# Mutating a minibinder against a DUF4258 protein

The target is a DUF4258 domain-containing protein from the Microgenomates group.

Target sequence: MKIIYTKHAEEKLGTKEAKKFRITKSKIEIITKKPITQENLATGLVRAFGLVDEFRSLCIVYKKENGKIKIITFFPAEKGRYENKILS

Starting binder: MKVEDKSAEKSLKKIYKKYKKSGNKEMLELYKKFKKLLKKADKIKKITEDEEDELYYIIYDLFNEMLNFNPGNQDEVKKEYKKLKKLVDKILKQ

Every structure and every change in binding described here is a computed prediction, not a measurement.

## 1. K82I

The binder's K82, in helix 4, has no steady contact with the target. True or false: K82I is predicted to outperform the baseline, our best design so far.

False, the two tie. I82 makes no steady contact either, and although binder S11 gains packing and a backbone hydrogen bond with target L87, we keep the starting design.

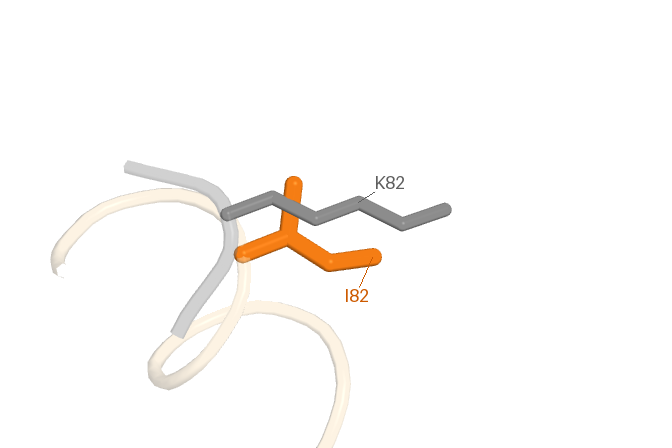
K82I, with no target residue near enough to draw; close-ups show old side chains in gray, new ones in orange and target residues in blue. These views use one predicted model apiece and draw its polar contacts as dashes; the text follows the consensus of the predictions, so the two can differ.

## 2. E65D

Binder E65 lies in helix 3 without a steady target partner. Which better describes the E65D variant in the prediction: a stronger binder or a weaker one?

A stronger binder, and our new baseline. The shorter acid also has no partner, and binder S7 loses a hydrogen bond to target E39, so the contacts do not explain the gain.

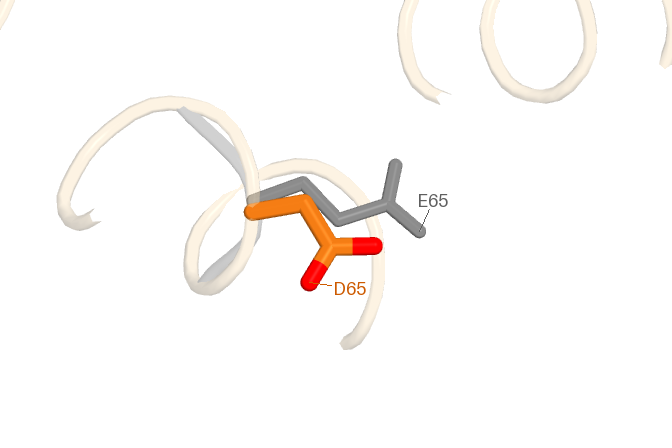
E65D, with no target residue close enough to show.

## 3. E51Q/K85D/D89Q

Binder E51 in helix 3, and K85 and D89 in helix 4, all lack steady target contacts. Weaker or stronger: the modelled binding with E51Q/K85D/D89Q?

Stronger, so all three are carried forward. None of the new residues engages the target. Redistributing charge on the binder may help, but we cannot credit any one mutation.

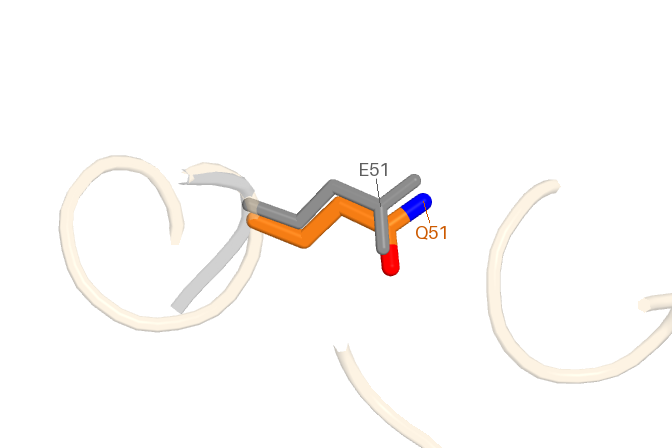
E51Q, with no target residue within drawing range.

## 4. N64G/E76K/E80Y

Binder N64, in helix 3, packs against target F75 and hydrogen-bonds to target Y82, while E76 and E80 in helix 4 make no steady contact. What does N64G/E76K/E80Y do to predicted affinity?

Affinity decreases. G64 only grazes F75, the helix 4 positions stay unengaged, and the binder shifts, its N68 finding the backbone of target P76. Losing the asparagine is the likeliest cause, though this step alone cannot show it.

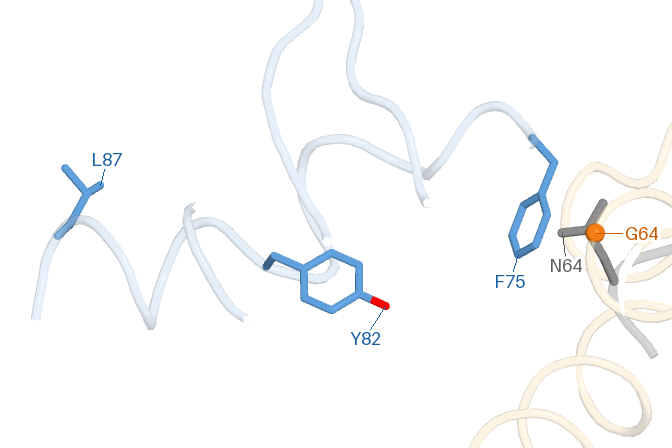
N64G beside target F75, Y82 and L87.

## 5. K6R/D53K/Y57R

In the binder's helix 3, D53 forms salt bridges with target K63 and K70 and packs on T6 and I72, while Y57 rests on target H8 and I72. Binder K6, in helix 1, has no steady contact. Would you expect K6R/D53K/Y57R to bind more tightly or more loosely?

Far more loosely, by prediction, and no reliable bound arrangement emerges. Putting positive charge where an acid met target lysines plausibly causes repulsion, but the three mutations are not separated.

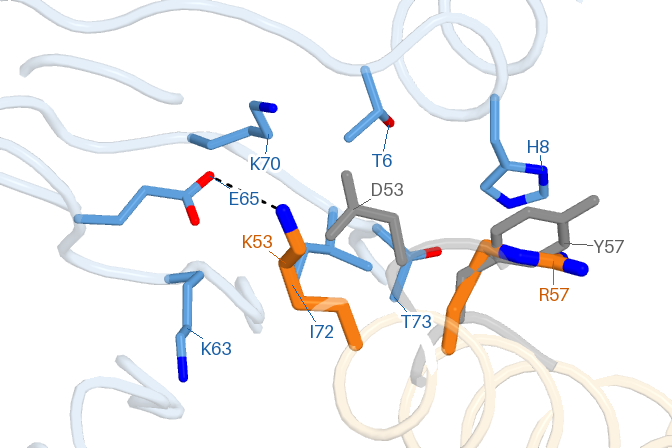
D53K and Y57R among target residues including H8, K63, K70 and I72.

## 6. E49Y/N64H/N68D

Along binder helix 3, E49 pairs with target K70 near the like-charged target E65, N64 meets target F75 and Y82, and N68 brushes target R81, Y82 and K85. Does E49Y/N64H/N68D make a better or a worse predicted binder?

A worse one. Y49 loses the salt bridge, yet H64 keeps the old contacts and adds packing on Y82, and D68 forms salt bridges with R81 and K85. Attractive new contacts do not guarantee a gain, and the mutation responsible remains unclear.

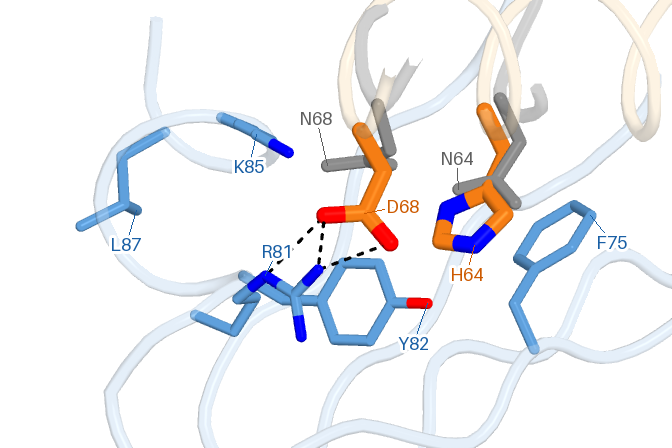
N64H and N68D near target F75, R81, Y82 and K85.

## 7. S7T/K10F/S11Y

In binder helix 1, S7 can hydrogen-bond to target E39, K10 has no steady partner, and S11 skims target L87. True or false: S7T/K10F/S11Y is expected to beat the baseline.

False, it falls far behind. T7 bonds to E39 and packs on target L41, F10 lies against target K85, and Y11 grazes target R47. Meanwhile binder Y56 and Y60 lose hold of target T43. Perhaps the added bulk disturbs how helix 3 sits.

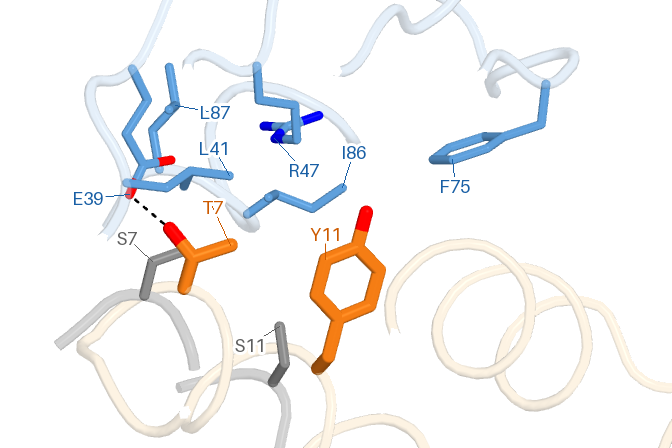
S7T and S11Y near target E39, L41, R47 and L87.

## 8. N64G

Now N64G comes alone, removing the binder side chain that meets target F75 and Y82. Is the modelled binder stronger or weaker?

Weaker. Again G64 scarcely reaches F75, the binder shifts, and its N68 bonds to the backbone of target P76. Binder D53 also loses target I72, and binder D61 its hydrogen bond to target H8. This mutation suffices for a loss, probably because asparagine helps seat the helix and glycine makes it more flexible.

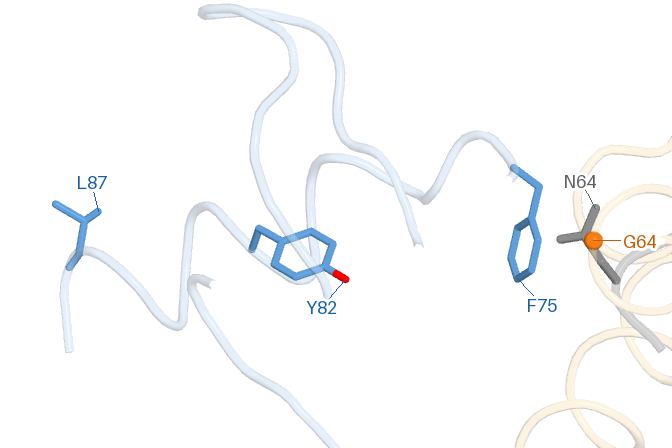
N64G on its own, with target F75, Y82 and L87.

## 9. K82I

Binder K82 still has no steady target contact in the current baseline. Weaker or stronger: predicted binding with K82I this time?

Neither. I82 remains unengaged, binder N64 adds packing on target Y82, and the baseline stands. This position seems indifferent to the choice between charged and hydrophobic.

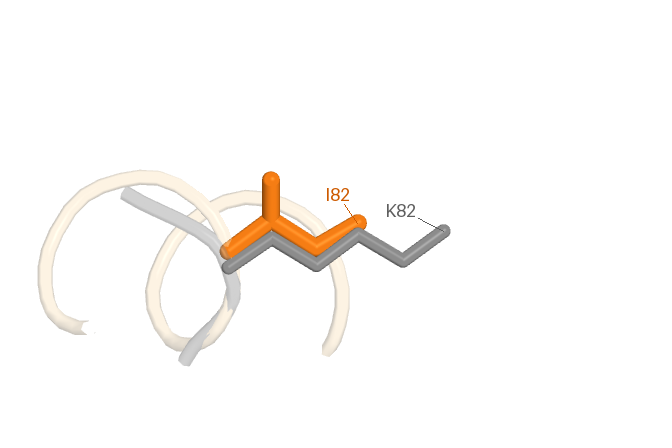
K82I, again with no target residue near enough to draw.

## 10. Y56M

Binder Y56, in helix 3, lies against target T43 and L45. How does Y56M affect computed affinity?

There is no discernible effect, so tyrosine stays. M56 covers the same residues, and binder V3 picks up packing on T43. The patch appears to accept nonpolar bulk without needing an aromatic ring.

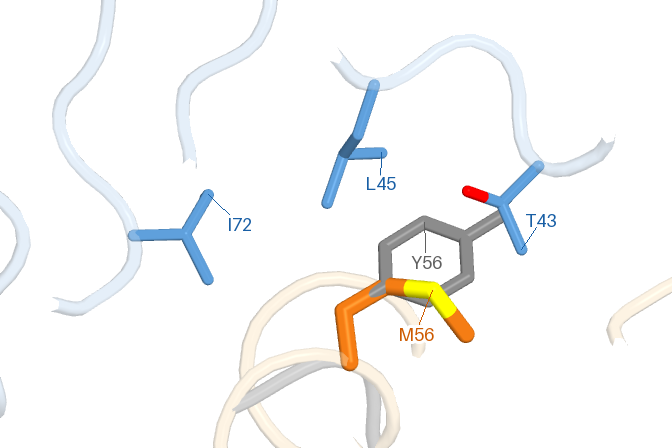
Y56M beside target T43, L45 and I72.

## 11. D5W

Binder D5, in the opening loop, packs on target A42 and hydrogen-bonds to its backbone. Is the D5W variant predicted to hold the target more tightly or more loosely?

About as tightly, and we keep D5. W5 finds no steady partner, and binder Y56 and Y60 lose their contacts with target T43. However, binder E4 now packs on target N40 and L41 and makes a backbone-to-backbone hydrogen bond with L41, which may compensate. Losing T43 therefore seems insufficient to explain step 7.

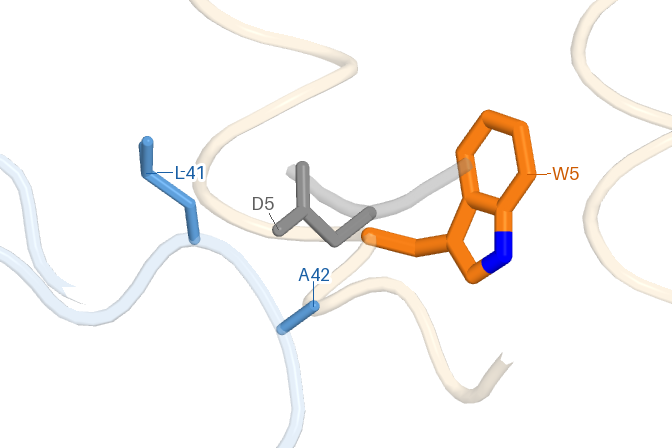
D5W near target L41 and A42.

## 12. K2F/D53E/Y56F

Binder K2, in the opening loop, brushes target A42 and T43. Binder D53 pairs with target K63 and K70, and Y56 covers target T43 and L45. Would K2F/D53E/Y56F give a better or a worse binder in the prediction?

A far worse one, with no dependable placement on the target. Since position 56 tolerated methionine, suspicion falls more on K2F or D53E. Glutamate keeps the charge but may be too long for the site, although that is untested alone.

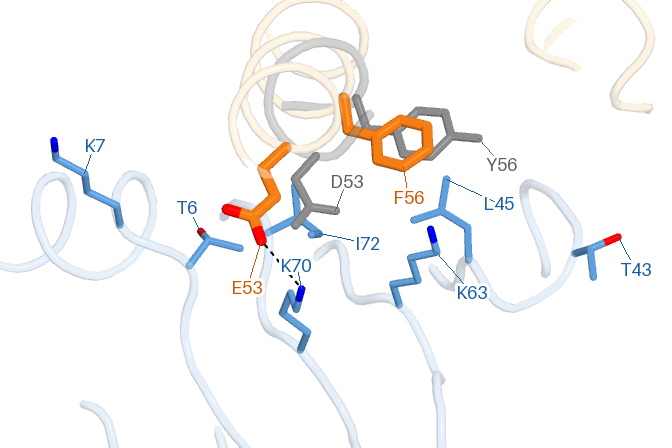
D53E and Y56F with target residues including T43, L45, K63 and K70.

## 13. Y57G

Binder Y57, midway along helix 3, packs against target H8 and I72. True or false: Y57G is predicted to outperform the baseline.

True, and it becomes the new baseline. G57 hardly touches target H8, I72 and T73, but binder E54 gains a hydrogen bond to the backbone of target K7. Binder D53 now packs on target K63, though it also nears the like-charged target E65, and binder D5 loses its hydrogen bond to target A42. The ring may have been a spacer whose removal lets the helix settle closer.

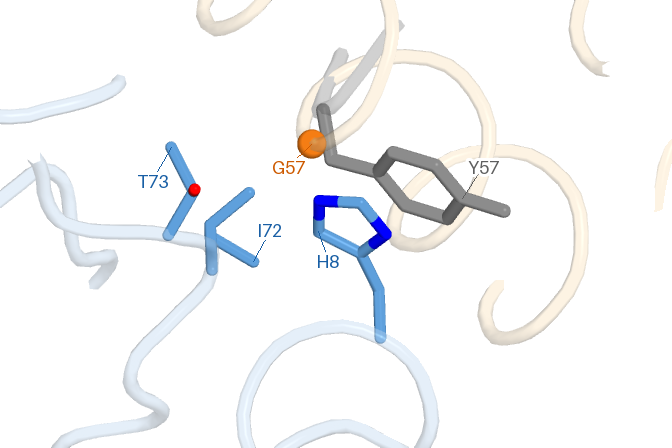
Y57G facing target H8, I72 and T73.

## 14. E54N/I58Y/L67M

In binder helix 3, E54 packs on target K7 and H8 and hydrogen-bonds to their backbone, I58 grazes H8, and L67 has no steady contact. Which describes E54N/I58Y/L67M: a stronger predicted binder or a weaker one?

Neither, so the baseline holds. N54 keeps the hydrogen bonds but packs only on H8, Y58 also leans on H8, and M67 stays unengaged. Binder D53 gains packing on target K70, while binder K83 loses its salt bridge to target E11. These exchanges may cancel.

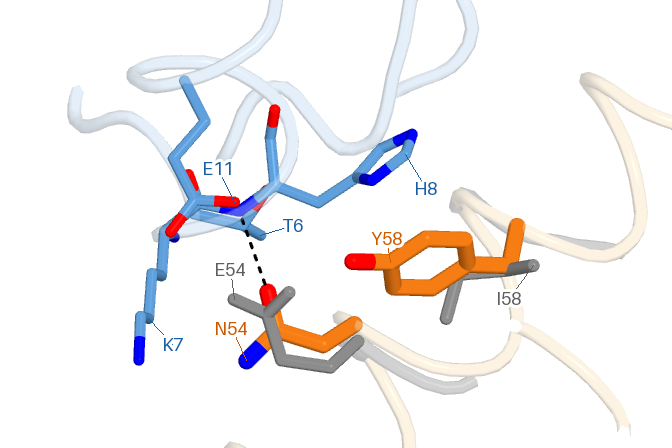
E54N and I58Y beside target T6, K7, H8 and E11.

## 15. G72K

Binder G72 sits in the loop between helices 3 and 4, with no steady target contact. Weaker or stronger: modelled binding with G72K?

Neither. The lysine finds no partner, which probably explains the tie, and glycine stays.

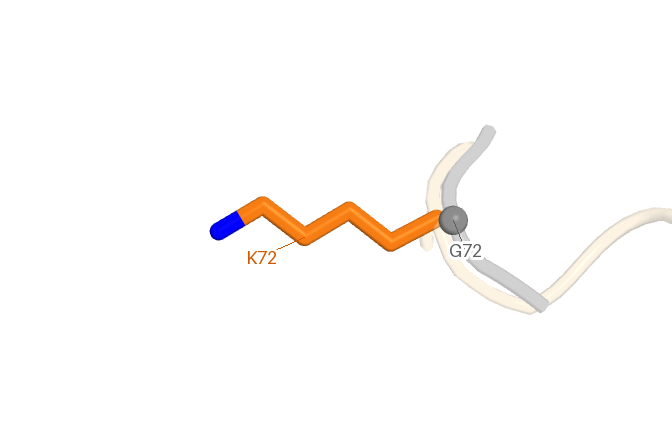
G72K, with no target residue close enough to show.

## 16. Y31F/N70I/K82I

Binder Y31 in helix 2, N70 in the loop after helix 3, and K82 in helix 4 all lack steady target contacts. What happens to predicted affinity with Y31F/N70I/K82I?

It falls sharply, although none of the new residues engages the target. Target E11 trades binder K83 for K33, binder D5 leaves target A42, and binder D53 packs on target K70. K82I alone was neutral on earlier baselines, so Y31F, N70I or the combination may disturb the binder's own fold.

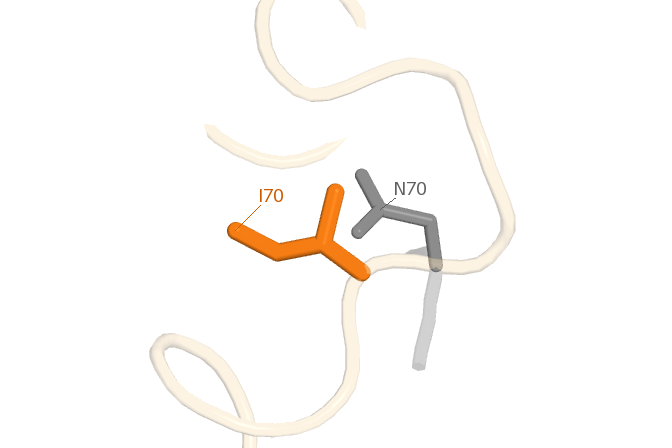
N70I, with the old binder laid onto the new pose and no target residue near enough to draw.

## 17. S11M/E49A/E54Q

Binder S11, in helix 1, now has no steady contact. In helix 3, E49 pairs with target K63 near target E65, and E54 bonds to the backbone of target K7 and H8. Should we expect S11M/E49A/E54Q to bind more tightly or more loosely?

About equally in the prediction, so none is kept. M11 skims target R47, A49 loses contact, and Q54 retains only packing on K7. Binder D53 shifts its packing from target K63 to T6. Removing E49 sheds a repulsion along with a salt bridge, perhaps an even trade, and the hydrogen bonds at 54 look dispensable here.

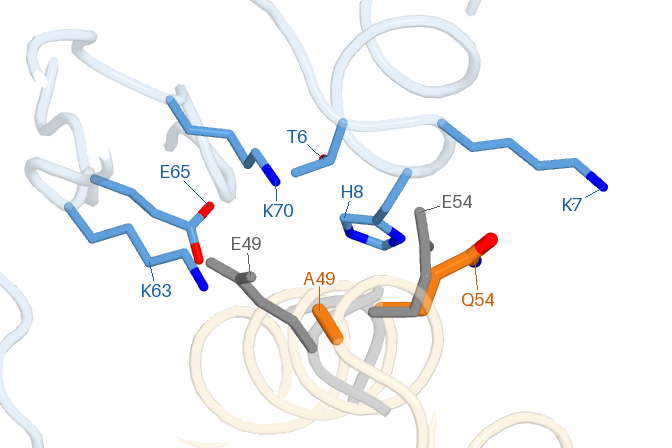
E54Q and E49A with target residues including K7, H8, K63 and E65.

## 18. Y60F

Binder Y60, in helix 3, packs on target L41, L45 and V61 and hydrogen-bonds to target T43. Does Y60F make a better or a worse modelled binder?

Neither; it stays comparable, and tyrosine remains. F60 keeps the packing without the hydrogen bond, suggesting that the ring matters more than the hydroxyl.

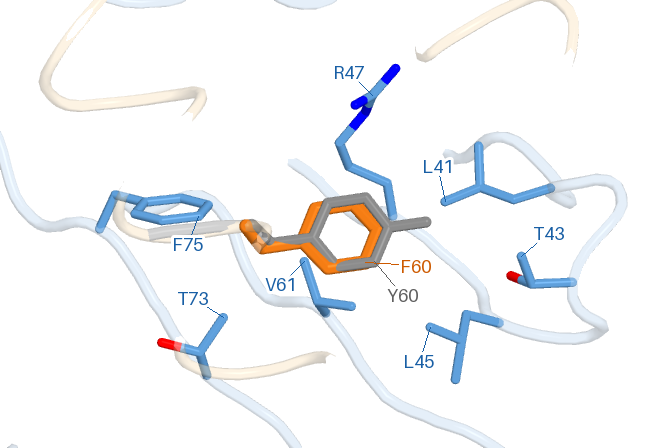
Y60F among target residues including L41, T43, L45 and V61.

## What does this target want from a binder?

The best design comes from step 13. It carries E51Q/Y57G/E65D/K85D/D89Q and is predicted to bind far better than the start.

Final binder: MKVEDKSAEKSLKKIYKKYKKSGNKEMLELYKKFKKLLKKADKIKKITEDQEDELYGIIYDLFNDMLNFNPGNQDEVKKEYKKLDKLVQKILKQ

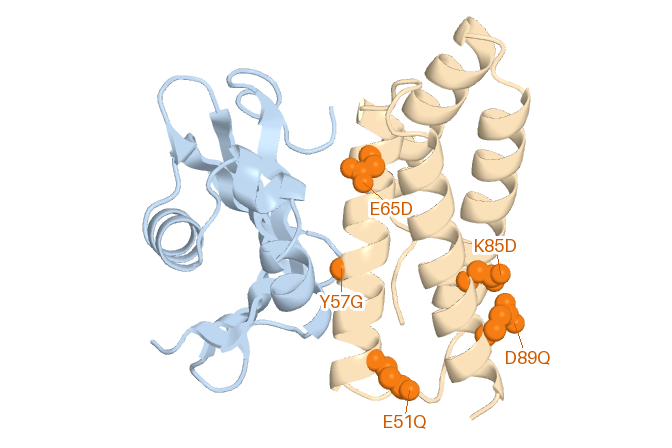
The final complex, with the target in pale blue, the binder in pale orange and the side chains that differ from the start as orange spheres.

The predictions favor an interface carried by binder helix 3. Its acids D50 and D53 meet target K70, and E49 and D53 meet target K63. Aspartate at 53 is the safest choice, since both combinations replacing it fared very badly. Binder D61 pairs with target K12 and hydrogen-bonds to target H8 and T73, with binder K83 adding a salt bridge to target E11, though neither was mutated.

The target's hydrophobic strand surface suits tyrosine or methionine at binder position 56 and an aromatic ring at 60. Opposite target H8 and I72, glycine is favored over tyrosine at 57, whereas asparagine is favored over glycine at 64, against target F75 and Y82.

The predictions caution against positive charge at 53 and 57, added bulk along helix 1, and making 31 and 70 more hydrophobic, although each warning rests on combined mutations. Residues without target contacts deserve attention too, since changing them brings both predicted gains and a large loss.